Scientist: A glutamate on a helix of the target, a bacterial DUF6194 family protein, meets several residues of our nanobody at once. Here are the sequences.

Target: KASHLDRAGMFRLNVGTTGPLFTERFGPPPARPRKGGVVDGPWDFTAPDILTPHPVYGWMNWVAVLNPSASTLAAMDDLIEAAFGKAKTAFEKKTS

Starting nanobody: QVQLQESGGGLVQAGGSLRLSCAASGTNIRFYAMGWYRQAPGKQREWVAGILIPGATKYADFVKGRFTISRDNAKNTVFLQMNSLKPEDTAVYYCNRGWSPDSEGSGPWGKGTQVTVSS

The two are predicted to dock like this:
Amino acid sequence: KASHLDRAGMFRLNVGTTGPLFTERFGPPPARPRKGGVVDGPWDFTAPDILTPHPVYGWMNWVAVLNPSASTLAAMDDLIEAAFGKAKTAFEKKTS
Amino acid sequence: QVQLQESGGGLVQAGGSLRLSCAASGTNIRFYAMGWYRQAPGKQREWVAGILIPGATKYADFVKGRFTISRDNAKNTVFLQMNSLKPEDTAVYYCNRGWSPDSEGSGPWGKGTQVTVSS
């Protein structure tokens, strides 16, 4: 894991999150971009270790981070936990 | 656990200025949009200003031009510079995580800081 990161260089981690959690971080989701483009906003999608809306799918409450540090990953736990919590709740409703 | 401590309020004459501070602990504000809110007696808490992670700012229509929100991520602190204060600005001011003008902030609320503007 660590040795893979040292060799591979750059990764983008993408998380589909809820409207409220997205808005808490970035304000309302940006408009859908034109084909081949990225969402409009004040974000630098090339900066490593900076959490942003997803460059293509930010309009659907997706967030992304390029080559996240351990501290940035820890700060994303609520985003990830909420996404998994929603999936778990939907699964339990179907199986109960 | 997230704690937010507001300070810098006080009594000021109309036309005066105050600078509010919000010290955060238990959270790293560099990962969140941050906002200022206010609540006057008998009214609902309302959004005043917000600052995005990259530093872009937005203001409620009633305060645009008079107030400036800023942040110092190294000090984990958010500020509100309030100029040209009016009696209508009298309220308890709170900071919180979040950007939404349509909803309350997402974290626990502090005690706030009282701003009183005399005519």
């Amino acid at each position: 894991k660590a040795s893979h990161l040292d060799r591979a260089g750059m990764f983008r981690l993408n998380v589909g999150t809820t409207g409220p959690l997205f808005t808490e971080r970035f304000g309302p989701p940006p408009a859908r971009p034109r084909k081949g483009g990225v969402v409009d906003g004040p974000w630098d999608f090339t900066a490593p270790d900076i959490l942003t809306p997803h460059p293509v799918y930010g309009w659907m409450n997706w967030v992304a981070v390029l080559n996240p540090s351990a501290s940035t990953l820890a700060a994303m736990d609520d985003l990830i936990e909420a996404a998994f919590g929603k999936a778990k709740t939907a699964f339990e409703k179907k199986t109960s | 656990q997230v704690q937010l401590q507001e300070s810098g309020g006080g009594l000021v004459q109309a036309g005066g200025s105050l600078r509010l501070s919000c010290a955060a602990s238990g959270t790293n504000i560099r990962f969140y949009a941050m906002g200022w809110y206010r609540q006057a007696p008998g009214k609902q808490r309302e959004w005043v200003a917000g600052i995005l992670i990259p530093g872009a700012t937005k203001y409620a229509d009633f305060v645009k031009g008079r107030f400036t929100i800023s942040r110092d991520n190294a000090k984990n602190t958010v500020f509100l510079q309030m100029n040209s204060l009016k009696p209508e600005d009298t309220a308890v001011y709170y900071c919180n995580r979040g950007w939404s003008p349509d909803s309350e902030g997402s974290g626990p609320w502090g005690k706030g800081t009282q701003v009183t503007v005399s005519s």

Numbering is sequential along each chain, not by an antibody scheme. What surrounds that glutamate?

Colleague: That is the target's E24, followed by helical R25 and F26, then G27 and P28 in a loop. Nearby lie its loop residues P42 and W43 and helical T72 and A75. All three nanobody CDRs reach this site. The structures and outcomes are model predictions, so experiments might disagree.

Scientist: Take the nanobody edits I53M in CDR2 and W99F in CDR3. What happens?

Colleague: The variant is expected to be a stronger binder and becomes the incumbent, our best design so far. M53 keeps the contact with target F26 and adds R25, perhaps through its longer reach. F99 covers target G27 and P28 as tryptophan does, while binder S106 lets go of E24. Neither edit can take sole credit.

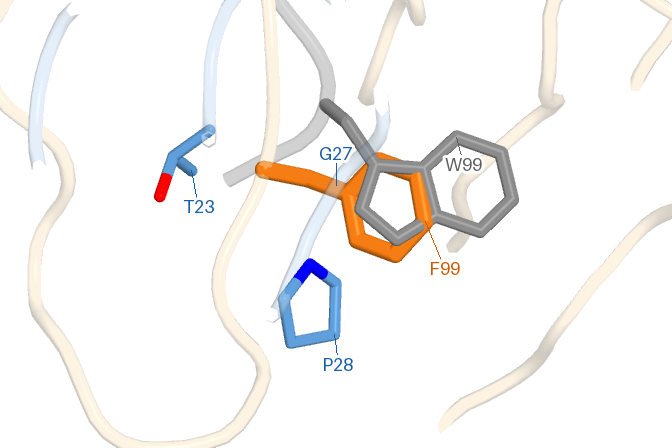
W99F beside target T23, G27 and P28, with the old side chain gray, the new one orange and the target blue. These views use one predicted model apiece and draw its polar contacts as dashes; the text follows the consensus of the predictions, so the two can differ.

Scientist: What about L52T in CDR2?

Colleague: It is predicted to diminish binding sharply. Leucine rests against target P42 and W43, whereas the threonine variant has no reliable placement. A short, polar side chain probably covers those rings poorly.

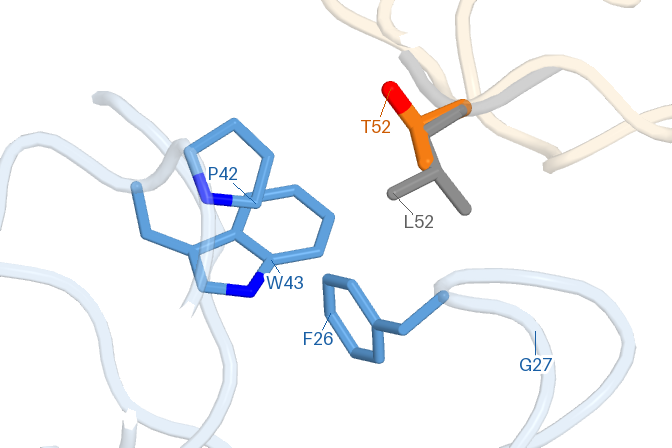
L52T overlaid on the earlier pose, near target F26, G27, P42 and W43.

Scientist: And P101R in CDR3?

Colleague: That is inferior by the score. Proline lies against target P28, but arginine finds no lasting partner, and binder M53 loses R25. Gains elsewhere, including binder S106's hydrogen bond to E24, apparently fail to compensate.

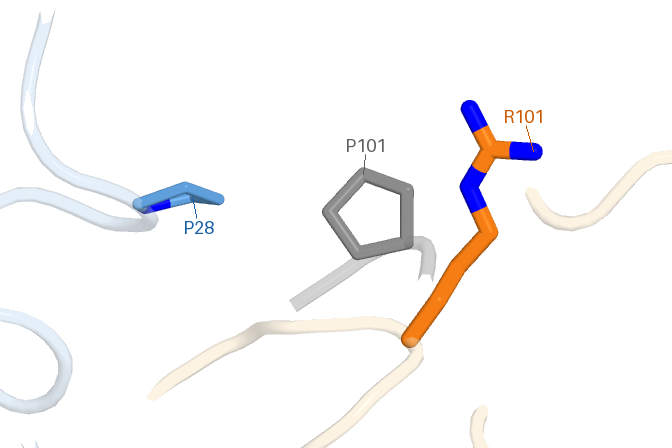
P101R next to target P28.

Scientist: How does F31V in CDR1 fare?

Colleague: It is expected to be a weaker binder. F31 packs against target A75 and hydrogen-bonds to R25 through backbone. Valine only grazes R25, which M53 also loses, and seems too short to reach A75.

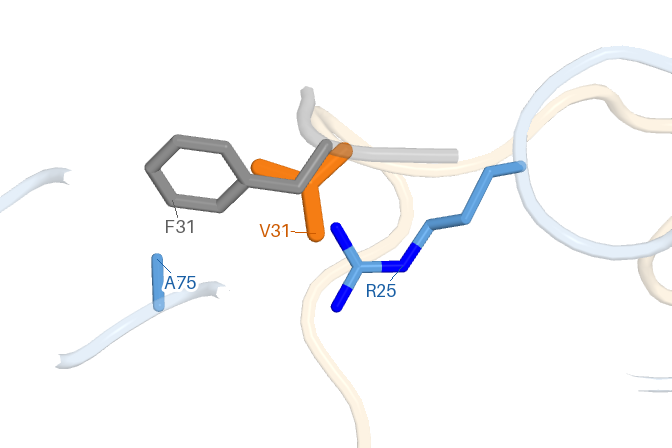
F31V with target R25 and A75.

Scientist: Suppose we combine L52I, M53I and F99Y.

Colleague: The combination is predicted to be deleterious. I52 trades target W43 for F26, and binder P54 loses W43 too. I53 adds a backbone hydrogen bond to W43, and Y99 keeps G27 and P28. Reduced packing on W43 may be the cost, but no edit is isolated.

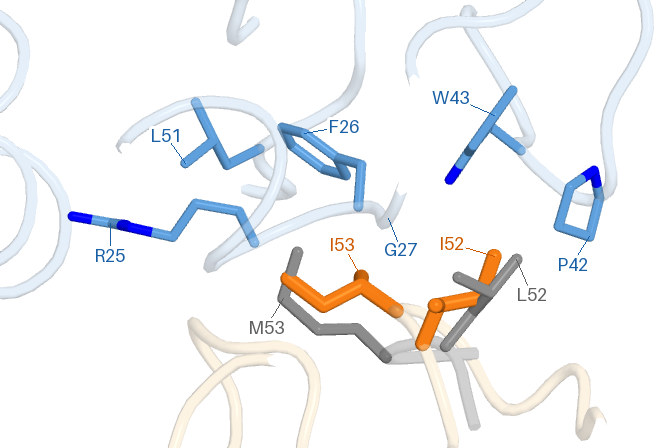
L52I and M53I amid target R25, F26, G27, P42, W43 and L51.

Scientist: P54R in CDR2, with F99M?

Colleague: By the score, this variant is far inferior, and it has no convincing pose. The incumbent sets P54 against target P42 and W43, and F99 against G27 and P28. Swapping both rings for flexible chains plausibly loosens both patches.

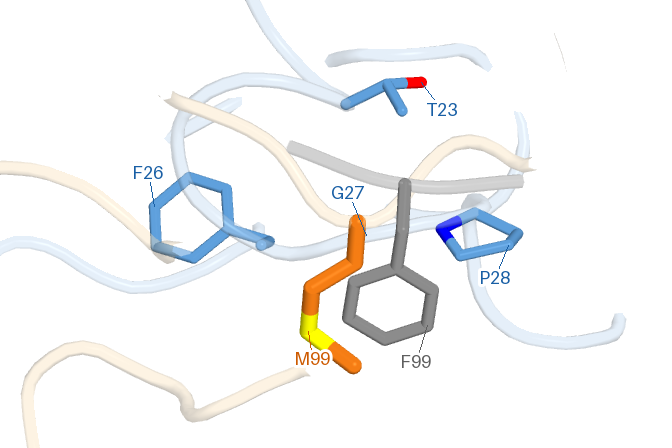
F99M near target T23, F26, G27 and P28.

Scientist: What do F31W, R97L and S100D do together?

Colleague: They are predicted to boost binding, making this the incumbent. W31 keeps the hydrogen bond to target R25 and spans T72 as well as A75. In CDR3, L97 replaces a salt bridge to target E24 with packing, and binder G98 gains a backbone hydrogen bond to E24. D100, like serine, merely brushes target T23. The larger ring may help, though this variant cannot separate the edits.

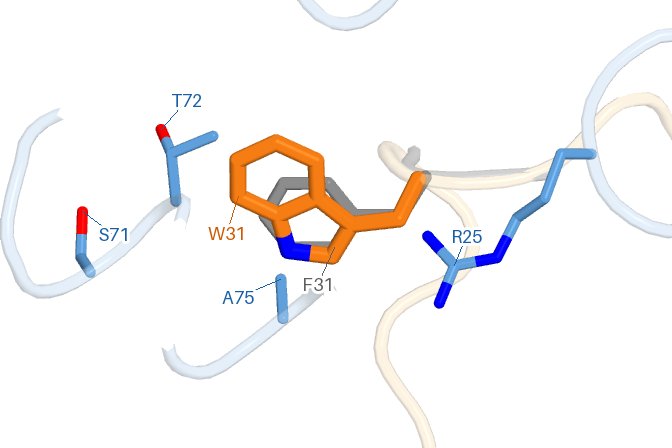
F31W beside target R25, S71, T72 and A75.

Scientist: And Y32F in CDR1?

Colleague: It is expected to be a much weaker binder. Y32 lies along target E24 and R25, and without its hydroxyl the nanobody has no dependable pose. The hydroxyl may suit these charged surroundings, but the packing contacts alone don't explain so large a drop.

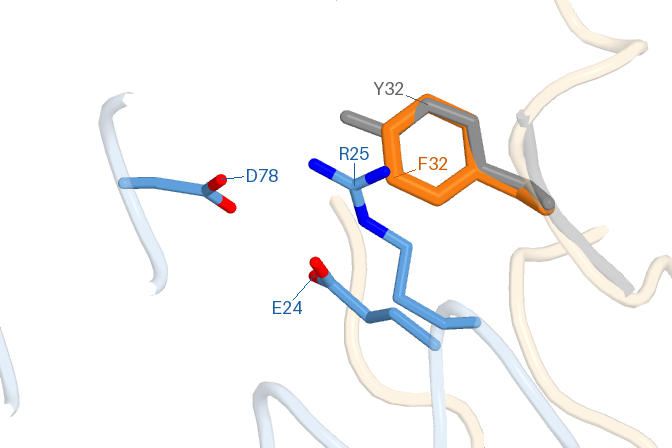
Y32F overlaid on the earlier pose, near target E24, R25 and D78.

Scientist: Consider M53D, P54W and F99I.

Colleague: These are predicted to be strongly deleterious, leaving the placement uncertain. The incumbent's residues pack on target R25 and F26, P42 and W43, and G27 and P28, respectively. A charge against F26, extra bulk at 54 or the lost ring at 99 could each be responsible.

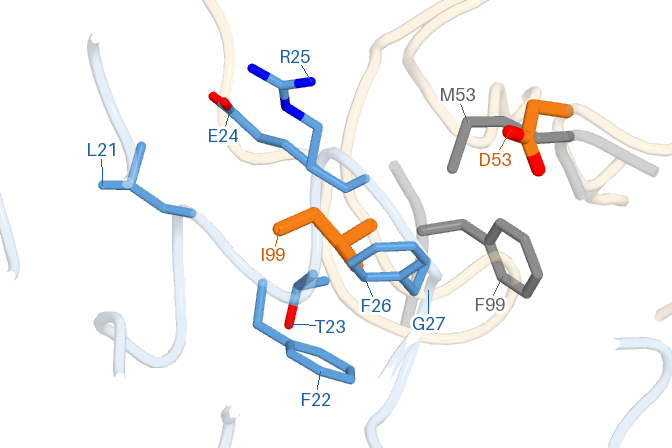
F99I and M53D overlaid on the earlier pose, along target L21 through G27.

Scientist: How about L52F, M53R and F99Y?

Colleague: That variant is far inferior by the score and finds no settled pose. F52 might crowd target P42 and W43, where leucine fits, and R53 brings positive charge near target R25, where methionine packs. Tyrosine at 99 keeps its contacts in the earlier variant, so I suspect the CDR2 edits more.

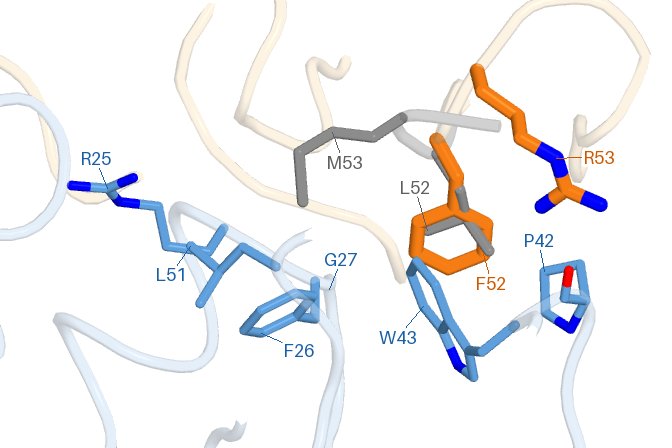
M53R and L52F overlaid on the earlier pose, near target R25, F26, G27, P42, W43 and L51.

Scientist: L97W with F99P?

Colleague: The pair is predicted to diminish binding greatly, and no trustworthy pose emerges. Tryptophan may be too bulky where L97 meets target E24. Proline removes the aromatic face over target G27 and P28 and could bend CDR3.

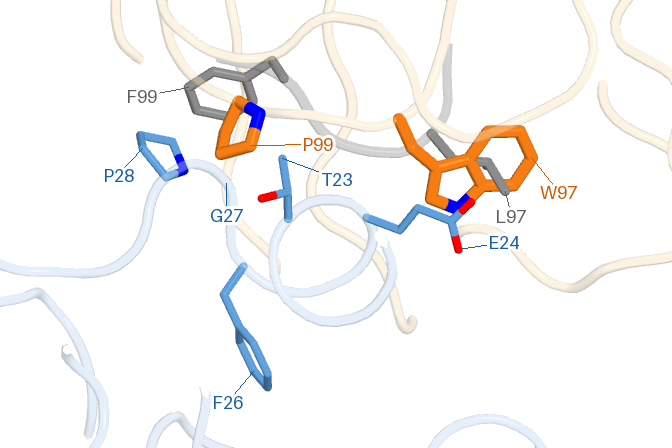
F99P and L97W overlaid on the earlier pose, near target T23, E24, F26, G27 and P28.

Scientist: What does A33R in CDR1 do?

Colleague: A much weaker binder is expected. A33 makes backbone-to-backbone hydrogen bonds with target E24 and R25 and touches F26. The arginine variant cannot be placed with confidence, probably because such close backbone pairing leaves little room for a long side chain.

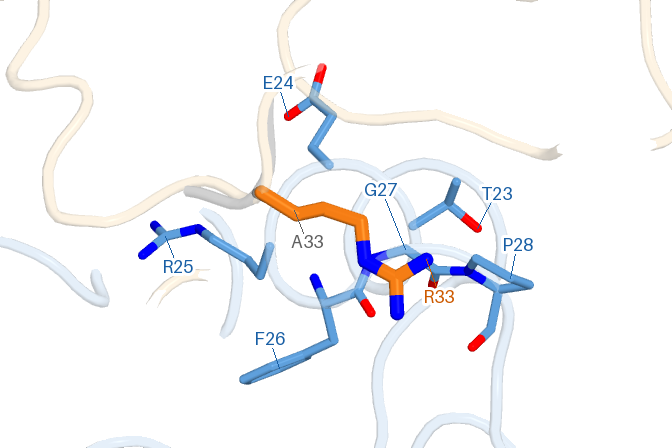
A33R overlaid on the earlier pose, along target T23 through P28.

Scientist: And L97Q with P101M?

Colleague: They are predicted to be highly deleterious. The incumbent packs L97 on target E24 and P101 on P28, while this variant's pose is unresolved. Both replacements of P101 accompany losses, suggesting its rigid ring matters, though glutamine may share the blame.

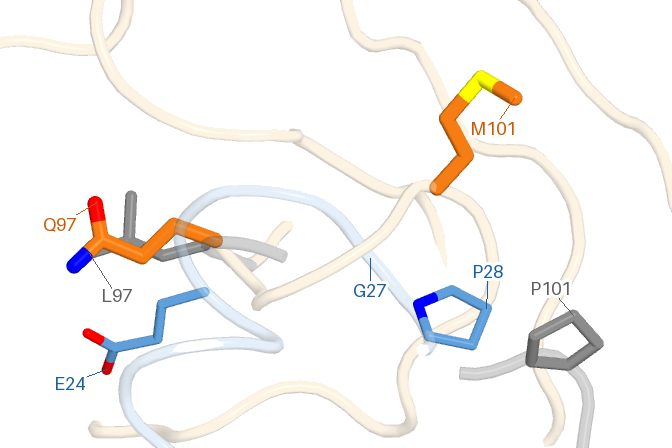
P101M and L97Q overlaid on the earlier pose, near target E24, G27 and P28.

Scientist: What about P54S alone?

Colleague: It is far inferior by the score. Proline packs on target P42 and W43, but serine only skims P42, and binder A56 loses P42 as well. Proline probably supplies both nonpolar surface and the shape of the CDR2 turn.

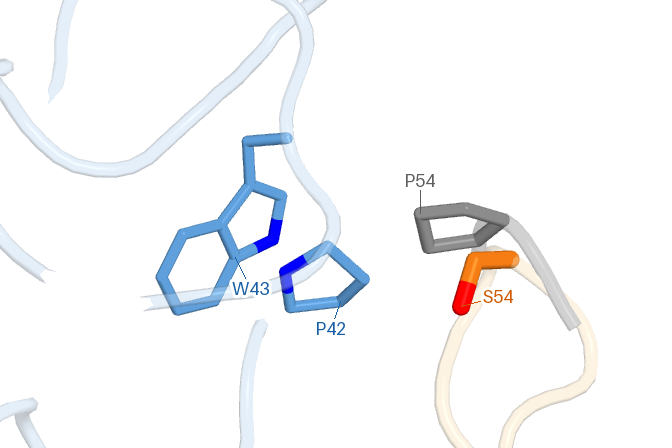
P54S with target P42 and W43.

Scientist: And L97R, restoring the starting residue?

Colleague: It is predicted to be beneficial and gives a new incumbent. Leucine's packing on target E24 becomes a salt bridge again, while binder G98 loses its backbone hydrogen bond. Pairing the charges appears to be worth more. This also suggests that the earlier gain comes from F31W, S100D or both, despite R97L.

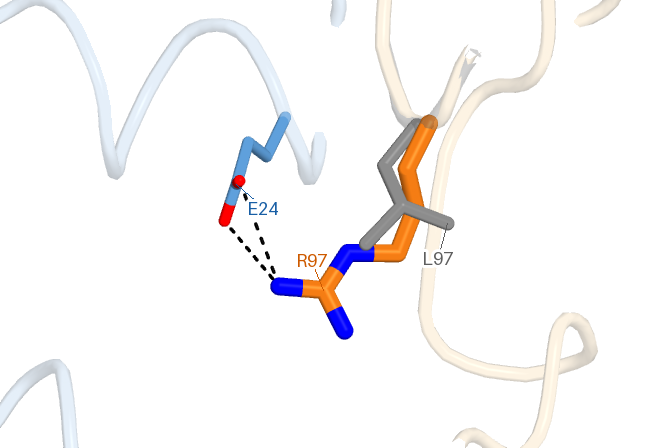
L97R facing target E24.

Scientist: How do W31Y, Y32R and D100Y fare?

Colleague: The variant is expected to be a far weaker binder, with no credible pose. Tyrosine offers less surface than W31 for target T72 and A75, and R32 puts a positive charge where Y32 lies against target R25. D100 only grazes target T23 and P28, so contacts say little about that edit.

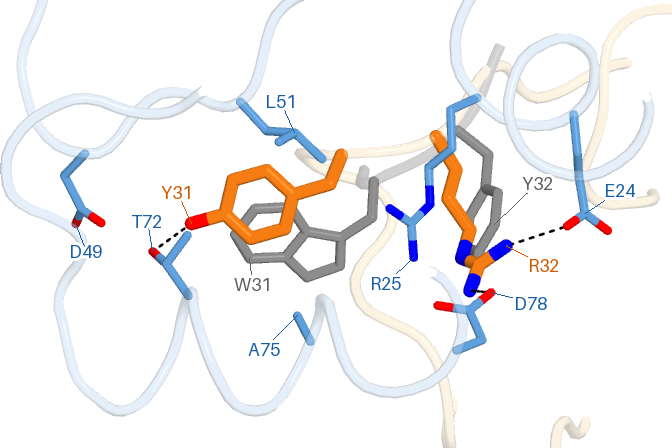
W31Y and Y32R near target E24, R25, D49, L51, T72, A75 and D78.

Scientist: And W31Y, Y32E and A33R?

Colleague: Together they are predicted to diminish binding severely, again without a secure pose. They alter the whole CDR1 stretch that grips target E24 and R25. A33R alone already causes a large loss, so this says little about the other two.

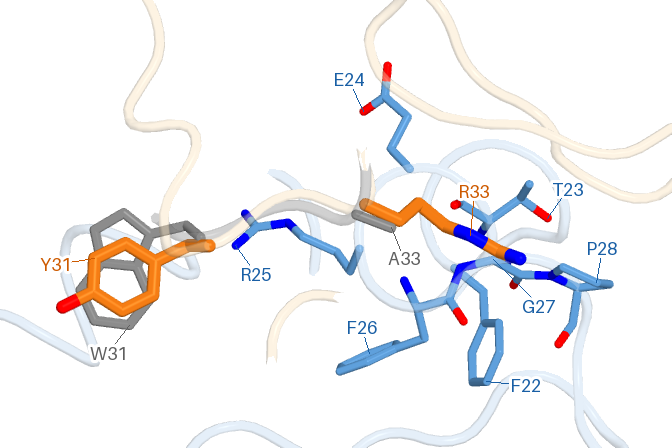
A33R and W31Y overlaid on the earlier pose, along target F22 through P28.

Scientist: Which design is best overall?

Colleague: The incumbent carrying F31W, I53M, W99F and S100D, with R97 restored. It is expected to be a much stronger binder than the start, though its predicted interface is only moderately confident.

Final nanobody: QVQLQESGGGLVQAGGSLRLSCAASGTNIRWYAMGWYRQAPGKQREWVAGILMPGATKYADFVKGRFTISRDNAKNTVFLQMNSLKPEDTAVYYCNRGFDPDSEGSGPWGKGTQVTVSS

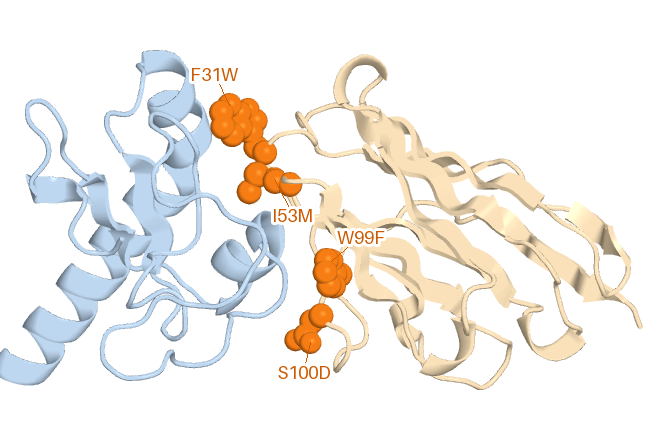
The final complex, with the target pale blue, the binder pale orange and side chains that differ from the start as orange spheres.

Scientist: So what does this target want from a binder?

Colleague: In CDR1, the predictions favor a large aromatic at 31 over target T72 and A75, tyrosine at 32 along E24 and R25, and a small residue at 33, where the backbones pair. In CDR2, they favor nonpolar leucine, methionine and proline at 52, 53 and 54, covering target F26, P42 and W43, though methionine's own contribution is never isolated. In CDR3, they favor arginine at 97 to pair with target E24, an aromatic at 99 over G27 and P28, and proline at 101 against P28. The role of D100 is unclear.

The predictions argue against shrinking 31 to valine, removing the hydroxyl at 32, crowding 33, putting small polar residues at 52 or 54, and giving up the proline at 101.